User: The target is a transcription repressor from Hibiscus trionum.

Target sequence: MMVAPRTAEEKGAESVAVVKKSEDPYEDFKRSMLEMIMEKHMFEARDLEQLLQSFLSLNSKQHHRTIVDAFTEIWEALFCD

Starting antibody Fv, numbered sequentially along each chain: VH: QVQLVQSGAEVKKPGASVKVSCKASGYTDTFYYISWVRQAPGQGLEWMGWIFFESDVTNYAQKLQGRVTMTTDTSTSTAYMELRSLRSDDTAVYYCARQYFIFLAAIDLWGRGTLVTVSS VL: DIQMTQSPSSVSASVGDRVTITCRASQGNSIFSAWYQQKPGKAPKLLIYAASNLQSGVPSRFSGSGSGTDFTLTISSLQPEDFATYYCQQIRLSSSTFGGGTKVEIK

Reply: Every structure and binding outcome here comes from computation rather than measurement.

User: Is the heavy-chain D56→R mutant a better binder than the starting design, our reference?

Reply: No, it is predicted to be far poorer. In CDR-H2, D56 forms a salt bridge with target K61, and with arginine there is no reliable model of the complex. Two positive charges replace an opposite pair, so repulsion is a likely cause.

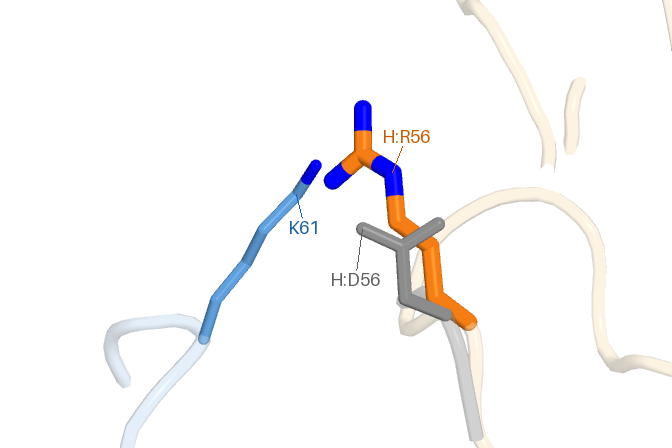
Heavy-chain D56→R overlaid on the reference pose near target K61, with the old side chain gray, the new one orange and the target blue. Each close-up shows one of several predicted models, with close polar atoms joined by dashes; the text follows the consensus of the predictions, so the two can differ.

User: Does heavy-chain V57→N retain less affinity than the reference?

Reply: Yes, far less is predicted. This CDR-H2 valine rests against target H64, R65 and V68, whereas the mutant finds no convincing placement. A polar amide probably suits this patch less well than a compact hydrophobic group.

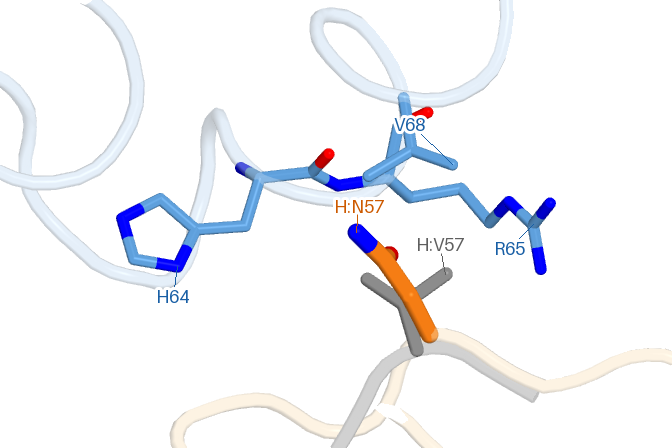
Heavy-chain V57→N overlaid on the reference pose near target H64, R65 and V68.

User: Does heavy-chain S55→E/L104→W raise, lower or preserve binding?

Reply: It lowers predicted binding sharply. S55 in CDR-H2 lies against target H64 and hydrogen-bonds to it, while L104 in CDR-H3 only grazes target E49. The mutant has no dependable bound structure. Both side chains grow and might crowd the interface, but their effects cannot be separated.

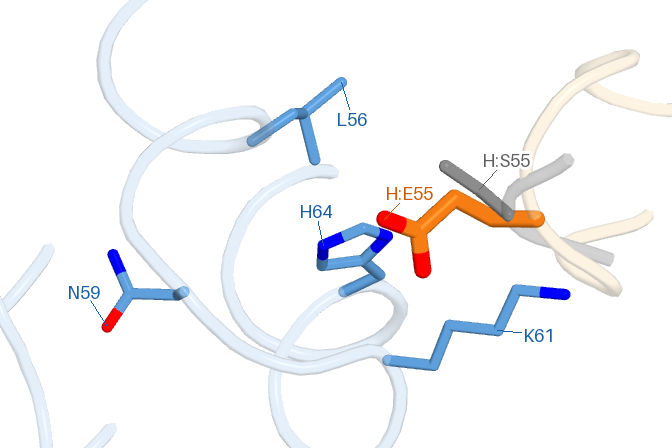
Heavy-chain S55→E overlaid on the reference pose near target L56, N59, K61 and H64.

User: Would heavy-chain S55→R alone bind any differently?

Reply: Yes, much more weakly in the prediction. Serine's hydrogen bond to target H64 gives way to an uncertain docking. Arginine may be too long for the site, and it brings positive charge near target K61.

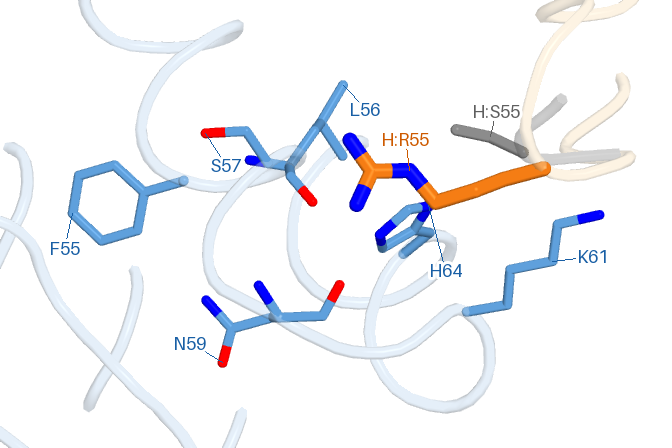
Heavy-chain S55→R overlaid on the reference pose near target L56, K61 and H64.

User: Evaluate heavy-chain L104→H/light-chain S94→D: better, worse or equivalent?

Reply: A far worse predicted binder, with no trustworthy pose. In the reference, L104 brushes target E49, and S94 in CDR-L3 hydrogen-bonds to target E76. Aspartate could repel that glutamate, although the histidine may also be responsible.

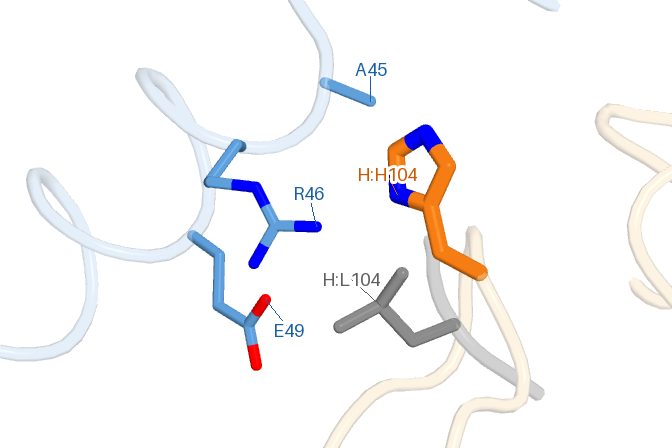
Heavy-chain L104→H overlaid on the reference pose near target A45, R46 and E49.

User: Assume heavy-chain I102→A/light-chain S30→K is introduced. Is binding predicted to drop?

Reply: No, it is predicted to rise, and this mutant becomes the reference. In CDR-H3, I102 skims target L52, while alanine skims target R46 and E49. In CDR-L1, lysine keeps serine's contact with target F79 but loses the backbone hydrogen bond. Heavy-chain F103 also leaves target W75. Lysine may suit the target's acidic C-terminus, but the contacts do not explain the gain, and neither substitution can be credited alone.

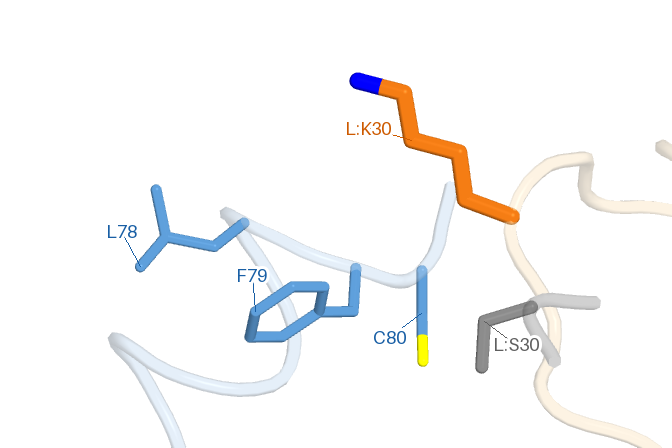
Light-chain S30→K beside target L78, F79 and C80.

User: Does light-chain N29→I make a better binder than this reference?

Reply: No, a poorer one is predicted. N29 in CDR-L1 lightly touches target F79, C80 and D81, while isoleucine makes no lasting contact. Light-chain F32 loses target W75, although heavy-chain D56 regains its salt bridge to target K61. The polar asparagine may help seat the loop at the target's end.

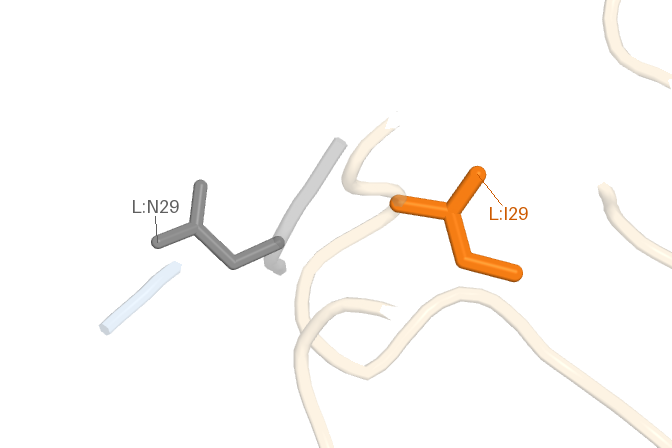
Light-chain N29→I, with the earlier binder overlaid on the new pose and no target residue near enough to draw.

User: Does heavy-chain V57→P retain less affinity?

Reply: Yes, far less by prediction. Proline still meets target H64, R65 and V68, as valine does, but heavy-chain S55 no longer nestles against H64. That small change hardly explains so large a drop. Proline may distort CDR-H2, so this position seems to need a suitable backbone as well as a nonpolar side chain.

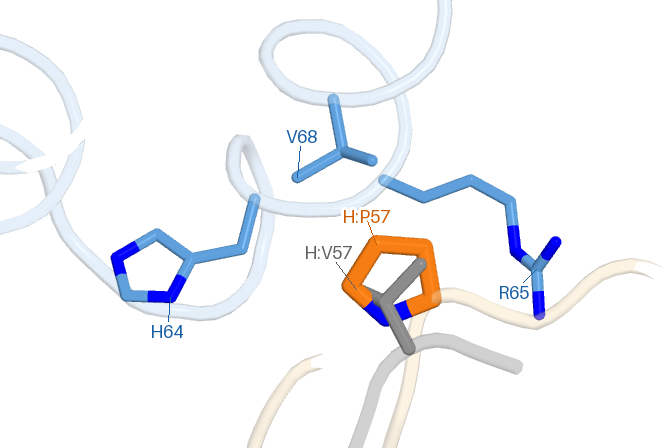
Heavy-chain V57→P beside target H64, R65 and V68.

User: Does light-chain K30→W raise, lower or preserve binding?

Reply: It lowers predicted binding. Lysine lies along target F79, but tryptophan has no stable contact with the target. Heavy-chain L104 reaches target W75 and light-chain R92 forms a salt bridge with target E76, without making up the loss. The rigid ring probably fits this edge less readily than flexible lysine.

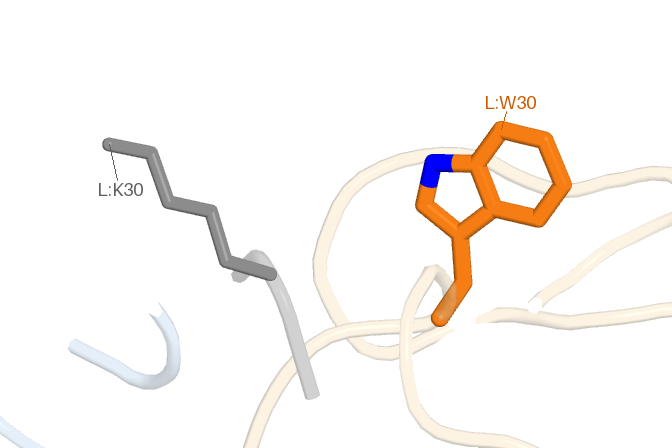
Light-chain K30→W, with the earlier binder overlaid on the new pose and no target residue near enough to draw.

User: Would light-chain F32→W bind any differently?

Reply: No, predicted binding is essentially the same, so the reference stands. Like phenylalanine, tryptophan in this CDR-L1 position contacts target W75 and F79, and it adds a hydrogen bond to the F79 backbone. Light-chain K30 reaches target C80, and light-chain R92 forms salt bridges with target E76 and D81. However, heavy-chain N59 loses its hydrogen bond to target R65, so the changes may offset each other.

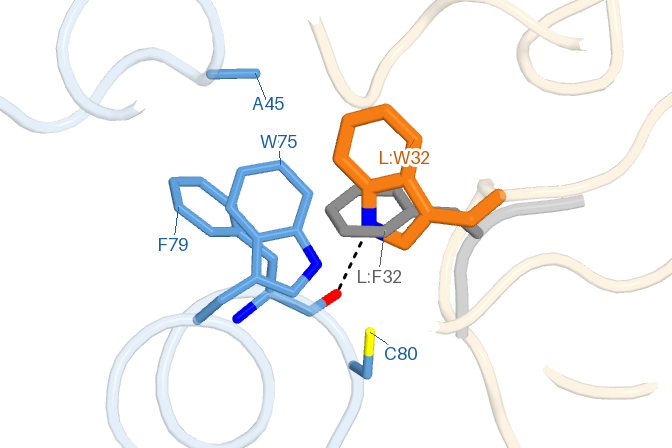
Light-chain F32→W beside target A45, W75, F79 and C80.

User: Evaluate heavy-chain F101→L: better, worse or equivalent?

Reply: A better predicted binder, and the new reference. F101 in CDR-H3 sits against target E49, L52 and F71. Leucine keeps E49 and F71, trades L52 for W75, and hydrogen-bonds to E49 through its backbone. Heavy-chain A102 also settles against target R46, and light-chain K30 against target D81. A smaller hydrophobic side chain may let the loop sit closer to the target's helices.

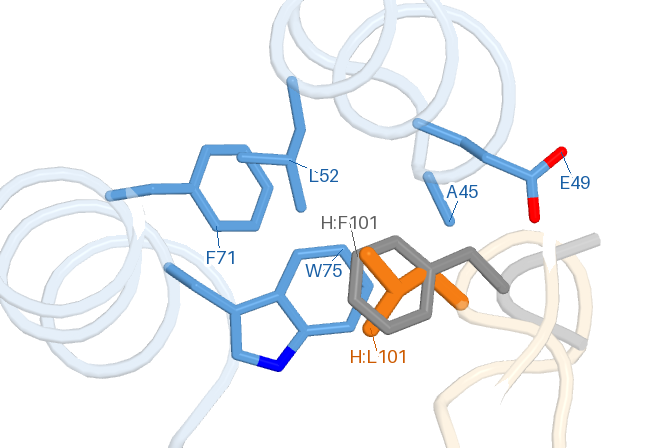
Heavy-chain F101→L beside target A45, E49, L52, F71 and W75.

User: With heavy-chain F31→N, is binding predicted to drop?

Reply: Yes, it is predicted to drop. F31 in CDR-H1 covers target E49, L52, Q53 and L56, and asparagine keeps only Q53. The small polar group probably leaves the leucines on this helix exposed.

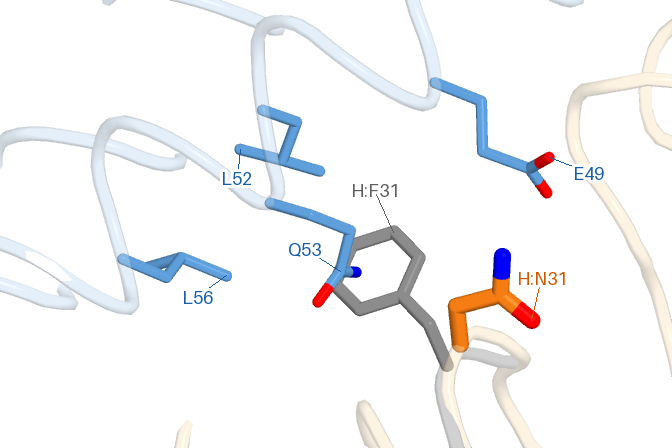
Heavy-chain F31→N beside target E49, L52, Q53 and L56.

User: Is the heavy-chain S55→A mutant a better binder than the reference?

Reply: No, it is predicted to be poorer. Alanine still touches target H64 but cannot make serine's hydrogen bond, and heavy-chain F52 loses contact with target L52. Small size alone appears insufficient here.

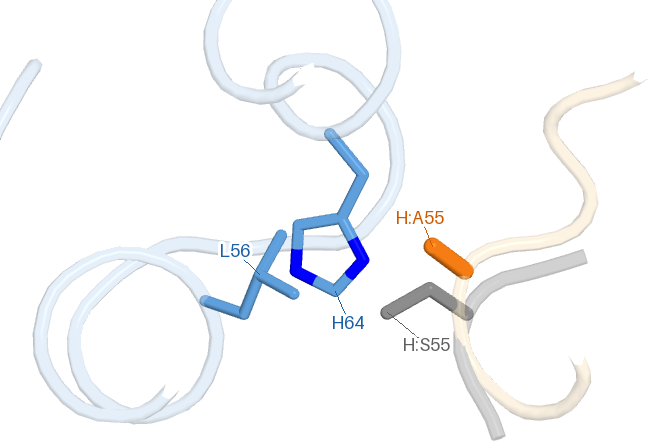
Heavy-chain S55→A beside target L56 and H64.

User: Does heavy-chain S55→T retain less affinity?

Reply: Yes, less is predicted. Threonine has a hydroxyl, yet it loses the hydrogen bond to target H64 and only grazes that residue and target L56. Light-chain K30 also leaves target D81. The extra methyl may misalign the hydroxyl, suggesting that the site needs both serine's size and its chemistry.

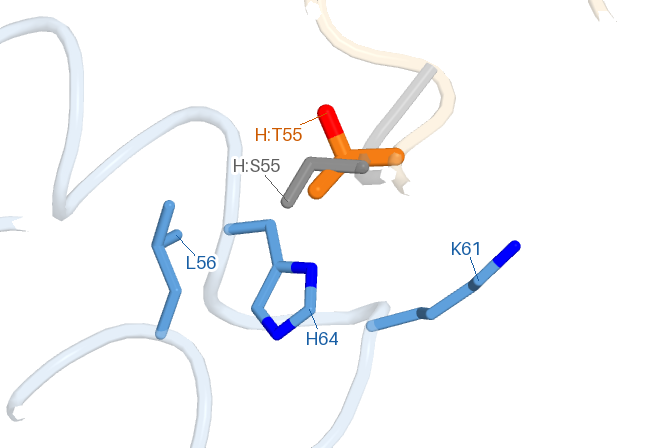
Heavy-chain S55→T beside target L56, K61 and H64.

User: Does light-chain F32→A raise, lower or preserve binding?

Reply: It raises predicted binding, and the mutant becomes the reference. In the preceding design, F32 leans on target F79, whereas alanine meets target W75. Heavy-chain A105 also reaches W75, while heavy-chain F52 loses target L52. Since tryptophan here is neutral, a large ring seems tolerated but unnecessary, and removing it may let both chains close around W75.

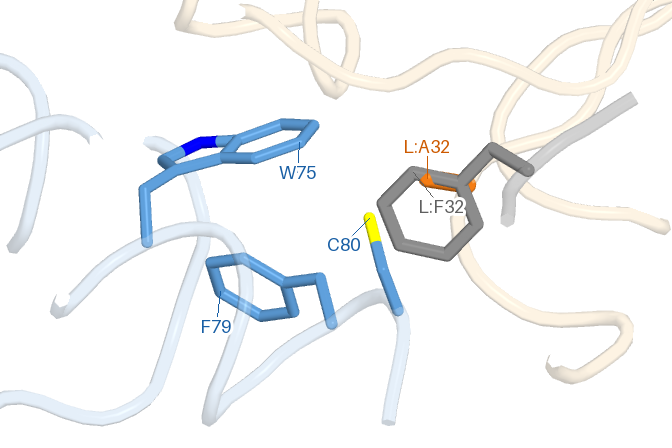
Light-chain F32→A beside target W75, F79 and C80.

User: Which design is best overall?

Reply: The one combining heavy-chain F101→L/I102→A with light-chain S30→K/F32→A. It is predicted to bind far better than the starting design, with a confidently modelled interface.

Its sequence: VH: QVQLVQSGAEVKKPGASVKVSCKASGYTDTFYYISWVRQAPGQGLEWMGWIFFESDVTNYAQKLQGRVTMTTDTSTSTAYMELRSLRSDDTAVYYCARQYLAFLAAIDLWGRGTLVTVSS VL: DIQMTQSPSSVSASVGDRVTITCRASQGNKIASAWYQQKPGKAPKLLIYAASNLQSGVPSRFSGSGSGTDFTLTISSLQPEDFATYYCQQIRLSSSTFGGGTKVEIK

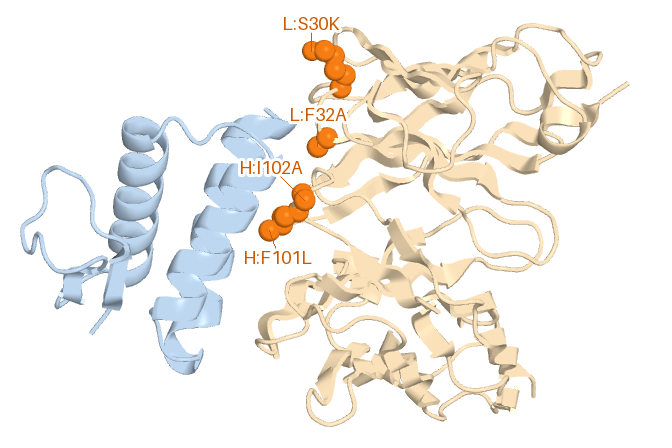
The whole final complex, with the target pale blue, the binder pale orange and the side chains that differ from the start as orange spheres.

User: What does this target want from a binder?

Reply: The predictions favor compact nonpolar side chains around target W75. Heavy-chain L101, L104 and A105 and light-chain A32 and L93 gather there, with L101 and L93 also meeting target F71. Along the neighboring helix, they favor a broad hydrophobic ring at heavy-chain 31 over target L52 and L56, with heavy-chain F52 also touching L56.

Near target H64, R65 and V68, they favor serine at heavy-chain 55 for its hydrogen bond and valine at 57, while the heavy-chain T58 backbone bonds to R65. The target's acidic end is met by polar and positive residues: light-chain R92 pairs with target E76 and D81, light-chain S94 bonds to E76, and light-chain N29 touches target C80.

The predictions argue against arginine at heavy-chain 56, any of the tested replacements at heavy-chain 55, asparagine or proline at heavy-chain 57, and asparagine at heavy-chain 31. They also disfavor isoleucine at light-chain 29 and tryptophan at light-chain 30. Bulky heavy-chain 104 and acidic light-chain 94 are suspect, but appear only in paired substitutions.